User: A tryptophan on a strand stands out in this site on a bacterial DUF11 domain-containing protein. The binder is a 70-residue minibinder.

The target sequence is MKKIMMLMLVFLATLLTYGQQPLELKIMAGADRPNTEPEQFYVLRITNIGSNNASFKISAKDKNCDGLSPEVQVPLAKRLLKKDKVSELNNTVLGSGDILNFYLKLSRNNNSLNNKWNCTEVKAVANNGTVLSNTILIKSLIPDPSKFN

The starting binder is QSMFNPKNEEDKEKQLEYAKKLYKYLKDEYKKTGNKKYKEVADTLLKEAVEHLGKDDKEKEKIRKEILAQ

Computed backbone of the complex, before any changes:
């Protein structure tokens, strides 16, 4: 009895310290990707699931695609955009329970970077660099545009 | 997460057709050039398309067969 209660209290305490991220980041389903354009738009949603205002920016960085040779991977140009797909998304404050939808635009840095994979890691970070959200990994292939026009 | 992320059934069919065309192109480039990098890119495309376009194991196997038939 005593040992079982102690184990349950330790287990409960560990649950309370695990999963403390105030922001939830999701990729939304959509057909916003032009099938004839070299640029791709991913719809993302961030929700403040915490109890306080959150101030953050979106970090989007190249990451190694696990299990792929370096020669078949390429960095991509990245733009964080508001839902108008034009205005840049900057540092933002999101109130408790609030939702923000935005775009990540991925594009080739130049036309010679065809038929290679990219992995982009996306997360929300505070000004001091503290990670405030789960991380999303977006895997995409940049085709030769002359073959799909 | 993946470039294959359909909104609905119509979008899924479009993305599957795109995957088929791209897989065939990459496989043909591999055959033409002998460059194994095309095979590596194509194999990864197949895996990503099957994983994200199929809702269950049965549909995933169907999609795999459709793409490989290119």
């Amino acid at each position: 009895m005593k040992k079982i209660m102690m184990l349950m209290l330790v287990f409960l305490a560990t649950l309370l310290t695990y999963g403390q991220q105030p922001l939830e980041l999701k990729i939304m389903a959509g057909a916003d990707r032009p099938n004839t354009e070299p640029e791709q738009f991913y719809v993302l949603r961030i929700t403040n699931i915490g109890s306080n205002n959150a101030s953050f920016k979106i970090s989007a960085k190249d990451k190694n695609c696990d299990g792929l040779s370096p020669e078949v991977q390429v960095p991509l140009a990245k733009r964080l955009l508001k839902k108008d797909k034009v205005s840049e998304l900057n540092n933002t404050v999101l109130g408790s329970g609030d939702i923000l939808n935005f775009y990540l635009k991925l594009s080739r840095n130049n036309n010679s970077l065809n038929n290679k994979w990219n992995c982009t890691e996306v997360k929300a970070v505070a000004n001091n660099g503290t990670v405030l959200s789960n991380t999303i990994l977006i895997k995409s292939l940049i085709p030769d545009p002359s073959k799909f026009n | 997460q993946s470039m294959f992320n359909p909104k609905n059934e119509e979008d899924k069919e479009k993305q599957l057709e795109y995957a088929k065309k791209l897989y065939k192109y990459l496989k043909d480039e591999y055959k033409k050039t002998g460059n194994k990098k095309y095979k590596e890119v194509a194999d990864t495309l197949l895996k990503e398309a099957v994983e994200h376009l199929g809702k269950d194991d049965k549909e995933k196997e169907k999609i795999r067969k459709e793409i490989l038939a290119q």

How do they meet?

Reply: The binder's second helix covers that tryptophan, target W117. Its first helix lies against target N115, L141 and F148, and its N-terminal loop runs beside target I27 to G30. All structures and outcomes here come from a model, so experiments might show something different. Each trial is compared with the reference, the best design so far.

User: The first trial is N5->F. Binder N5 touches target A29 and hydrogen-bonds to the backbone of M28 and G30. What happens?

Reply: Predicted affinity falls. F5 lies along target I27 to G30 without either hydrogen bond, and the added nonpolar contact apparently does not compensate.

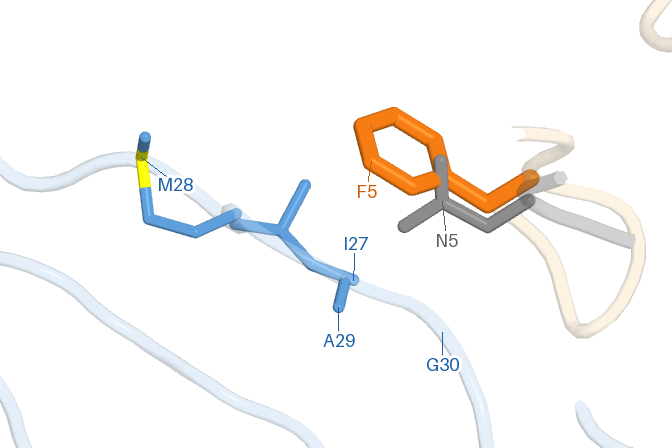
N5->F beside target I27 to G30, with the old side chain gray, the new one orange and target residues blue. Here and below, any dashes link polar atoms that lie close in one sampled model; a bond that most other predictions lack is treated as absent in the text.

User: What about Y25->M, where the first-helix tyrosine rests against target K147?

Reply: Computed binding goes down sharply, and the model finds no reliable placement for the binder. A flat ring may support the lysine's long side chain better than flexible methionine does.

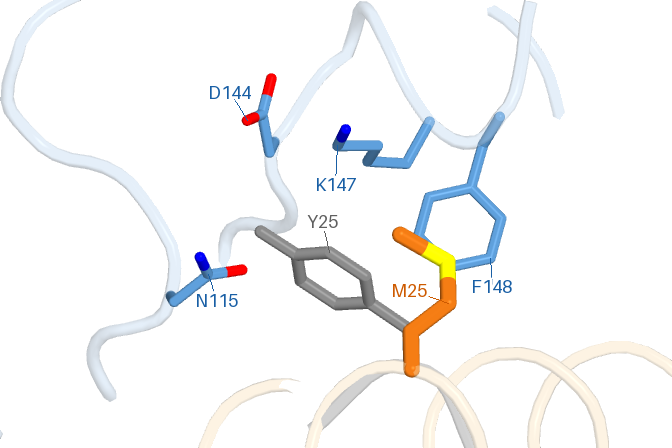
Y25->M laid onto the earlier pose, near target N115, K147 and F148.

User: V41, on the second helix, touches target V72, W117 and L141, and its backbone hydrogen-bonds to W117. How does V41->N fare?

Reply: It is expected to be a much weaker binder, with no dependable pose. Burying a polar amide among these nonpolar groups is probably costly.

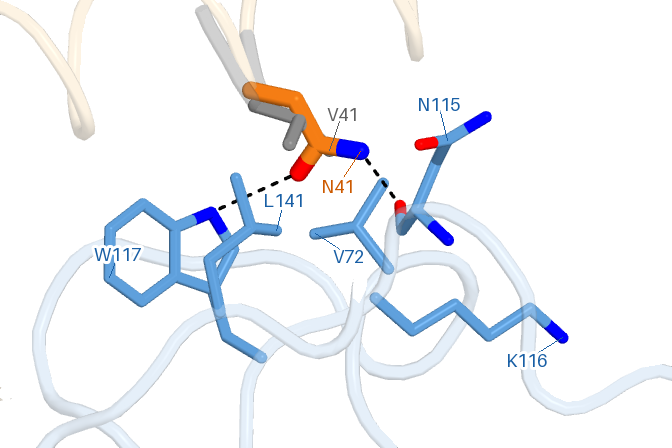
V41->N near target V72, W117 and L141.

User: Next is D11->E/T44->F. Binder D11 grazes target G30 and A31, while T44 sits against L68 and W117.

Reply: Predicted affinity rises, and this becomes the reference. F44 keeps both neighbors and reaches target K139, whereas E11 makes no lasting contact. The ring plausibly fills space that threonine leaves open, though this trial alone cannot separate the changes.

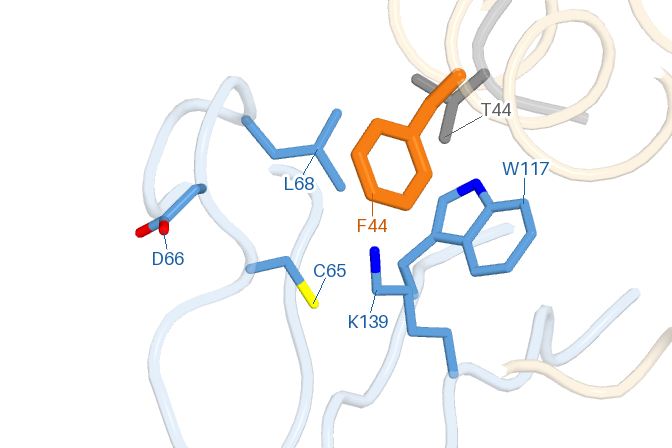
T44->F among target C65, L68, W117 and K139.

User: And L26->Y, where the first-helix leucine touches target N115?

Reply: It is superior by the computed score and is carried forward. Y26 hydrogen-bonds to N115 and extends to target L141, while binder Y25 gives up its own bond to N115. Tyrosine likely suits this mixed surface by offering both a hydroxyl and a ring.

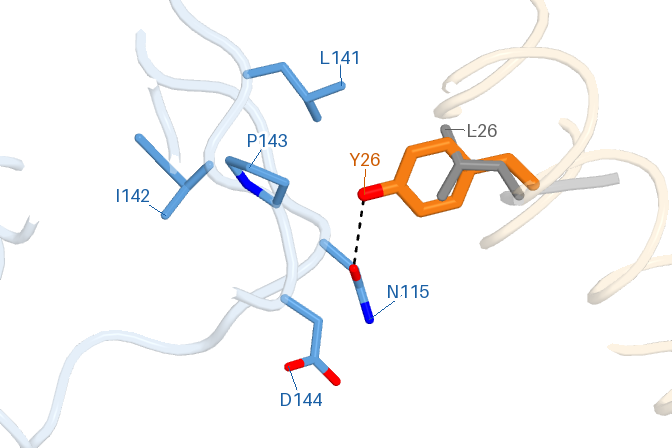
L26->Y beside target N115 and L141.

User: S2, in the N-terminal loop, only brushes target L137 and K139. What does S2->Y do?

Reply: Computed binding holds steady, so the reference stays. Y2 meets target I27 and Y42, but binder M3 loses its backbone hydrogen bond to K139, which may cancel the gain.

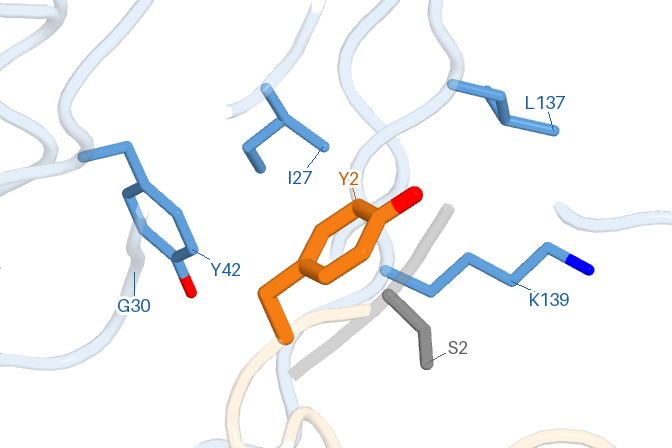
S2->Y near target I27, Y42, L137 and K139.

User: Binder F44 now contacts target C65, L68, W117 and K139. What comes of F44->W?

Reply: Predicted affinity falls steeply, and the binder's position becomes uncertain. The double ring may be too bulky for this space.

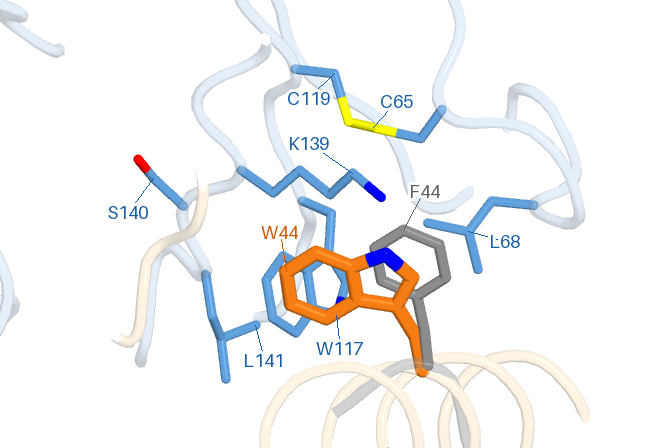
F44->W laid onto the earlier pose, among target C65, L68, W117 and K139.

User: How about Y18->L/L45->F? In the reference, Y18 lies against target N35 and L45 against W117.

Reply: The pair is far inferior by the computed score. L18 has no stable target contact, while F45 touches W117 and L141, and binder F44 loses target C65. Either removing the tyrosine or crowding the core could be responsible.

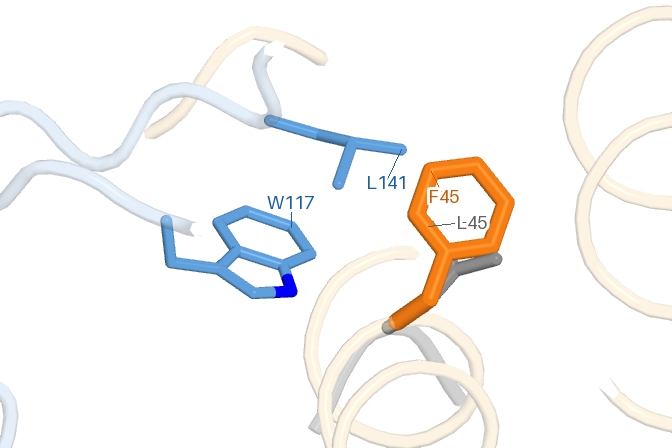
L45->F beside target W117 and L141.

User: K21->E reverses a charge on the first helix, where the lysine just skims target F148. Does that matter?

Reply: Predicted affinity is about the same, and the change is not kept. E21 skims F148 too, so its charge probably has little to act on.

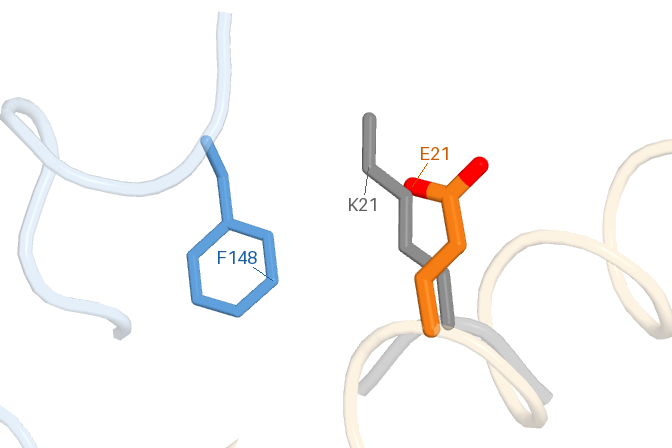
K21->E near target F148.

User: Consider K37->D/F44->G. Binder K37 touches target E71 and V72, and F44 sits among C65, L68, W117 and K139.

Reply: Computed binding goes down heavily. D37 retains only V72, G44 hardly reaches W117, and binder V41 loses its packing and hydrogen bond with that tryptophan. Glycine probably leaves a cavity and loosens the helix, but an acid near target E71 could also contribute.

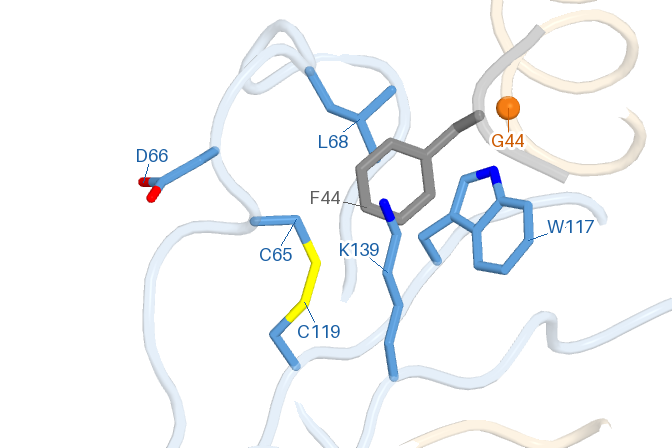
F44->G among target C65, L68, W117 and K139.

User: E40, on the second helix, touches target V72 and hydrogen-bonds to both the side chain and backbone of S69. What follows from E40->V?

Reply: The variant is expected to be a weaker binder. V40 makes only glancing contact with target L68 and V72. Its short nonpolar side chain cannot replace the bonds to S69, which likely anchor this edge.

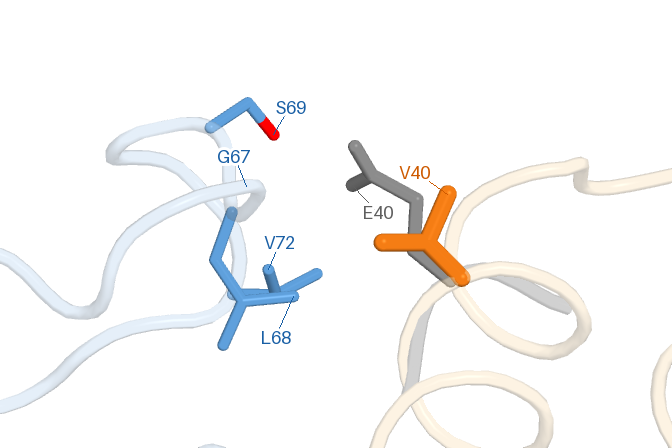
E40->V near target L68, S69 and V72.

User: And L45->D, replacing the leucine against target W117?

Reply: Predicted affinity falls a long way, with no trustworthy pose. Pressing a carboxylate against the tryptophan would strip it of water with little in return, a likely cause.

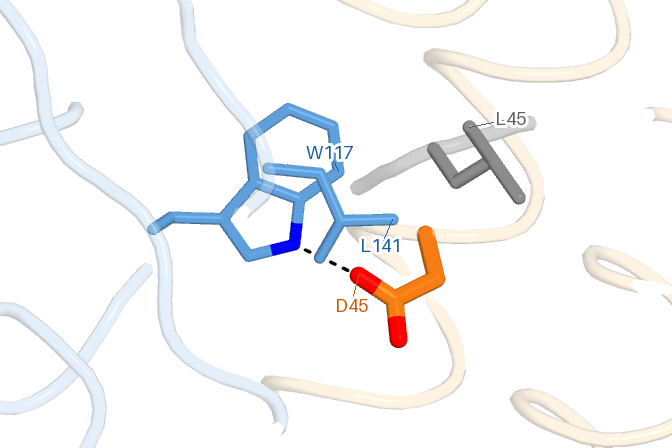
L45->D beside target W117 and L141.

User: E11->D restores the starting residue where the glutamate has no consistent target contact. What is the effect?

Reply: Computed binding is essentially level, so E11 stays. D11 only grazes target G30. This points to T44->F as the source of the earlier paired gain.

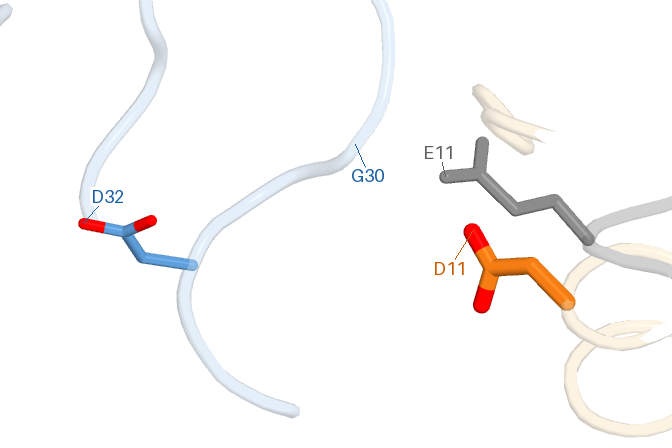
E11->D near target G30 and D32.

User: The binder's first residue rests on target I27 and I136. What about Q1->G?

Reply: By the computed score it is neither superior nor inferior, and Q1 remains. G1 brushes target I27 and L137. Packing at a presumably mobile chain end seems to count for little.

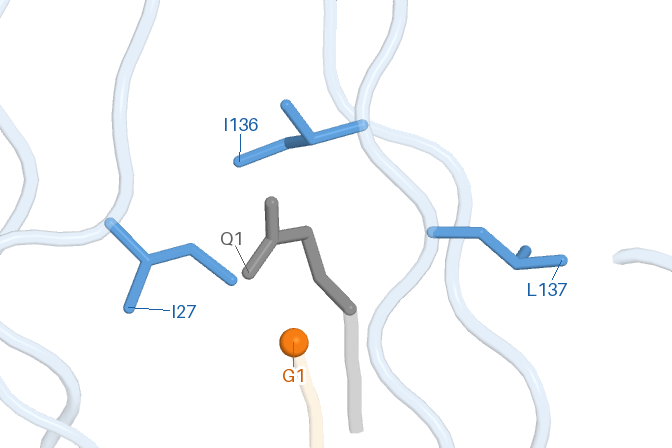
Q1->G near target I27, I136 and L137.

User: Now Y26->L/E40->Y. Binder Y26 bonds to target N115 and touches L141, while E40 bonds to S69 and touches V72.

Reply: This is expected to be a far weaker binder. L26 still touches N115 but loses the hydrogen bond and L141, and Y40 sits loosely by target L68, S69, E71 and V72. L26->Y and E40->V suggest that both losses matter, though their shares are unknown.

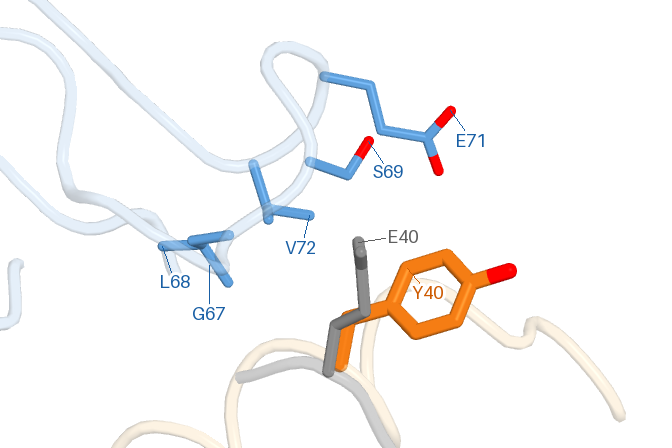
E40->Y near target L68, S69, E71 and V72.

User: F44->Y adds a hydroxyl to the ring lying among target C65, L68, W117 and K139. How does it do?

Reply: Predicted affinity hardly moves, so F44 is retained. Y44 loses C65, keeps the other neighbors and forms no new hydrogen bond. A single aromatic ring seems to fit here, with or without the hydroxyl.

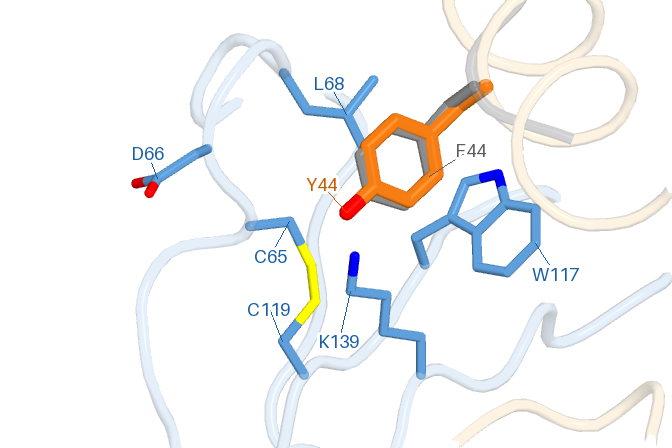
F44->Y among target C65, L68, W117 and K139.

User: In the current reference, binder N5 only lightly touches target I27 and A29. What does N5->Y give?

Reply: Computed binding goes up, making this the reference. Y5 lies against target I27, G30 and Y42, pairs backbone to backbone with G30, and hydrogen-bonds to the backbone of L137. Binder F4 also settles onto W117. The hydroxyl may explain the contrast with phenylalanine, although that change was made in a design where N5 still had hydrogen bonds to lose.

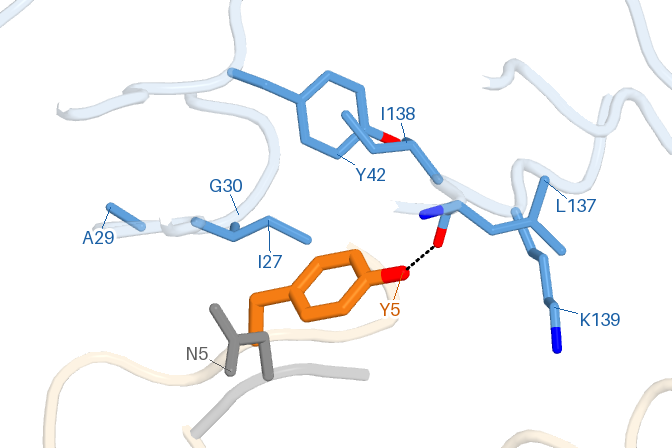
N5->Y among target I27, G30, Y42 and L137.

User: With that loop phenylalanine on target W117, what happens with F4->D?

Reply: The variant is inferior by the computed score. D4 touches target I27 instead, and binder Y5 loses I27 and Y42. The phenylalanine probably both covers the tryptophan and holds its neighbor in place.

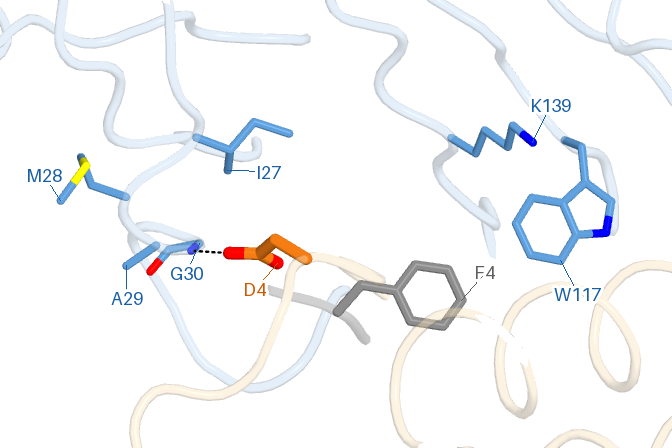
F4->D near target I27, W117 and K139.

User: And H52->N, where the second-helix histidine scarcely reaches target K139?

Reply: Predicted affinity is practically unchanged, and the reference stands. N52 has no persistent target contact, consistent with a peripheral position.

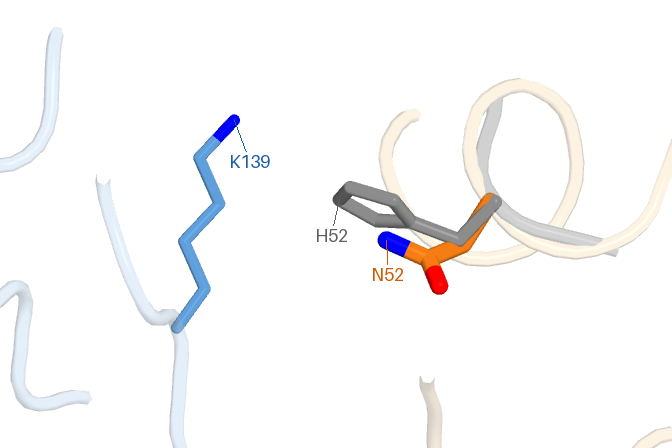
H52->N near target K139.

User: Which design is best overall?

Reply: The one carrying N5->Y/D11->E/L26->Y/T44->F. It is expected to be a much stronger binder than the start, and its interface is modelled with confidence.

Its sequence is QSMFYPKNEEEKEKQLEYAKKLYKYYKDEYKKTGNKKYKEVADFLLKEAVEHLGKDDKEKEKIRKEILAQ

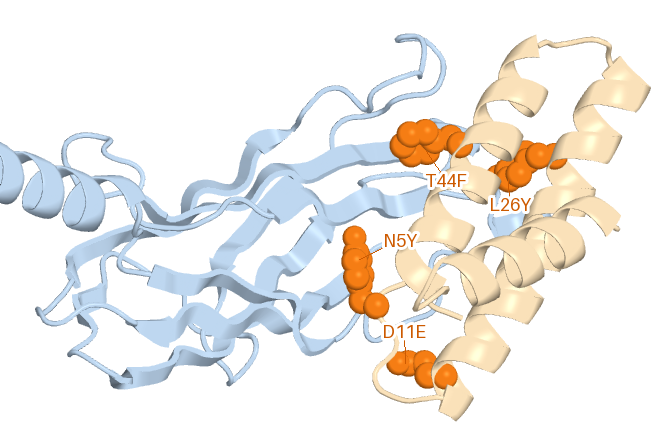
The final complex, with the target pale blue, the binder pale orange and side chains that differ from the start as orange spheres.

User: What does this target want from a binder?

Reply: The predictions favor nonpolar cover for target W117, supplied by binder F4, V41, L45 and a single aromatic ring, F or Y, at position 44. Around that core, they favor tyrosines at 5, reaching the backbone of target L137, at 25, against K147 and F148, and at 26, bonding to N115. Binder E40 supplies a long polar side chain for target S69. Binder L22 on target L141 and F148 and the salt bridge from binder E48 to target K139 also persist, but neither is tested.

The predictions disfavor an amide at binder position 41, an acid at 4 or 45, tryptophan at 44, methionine at 25, and side chains at 40 that give up the bonds to S69. Positions 1, 2, 11, 21 and 52 tolerate the changes tried.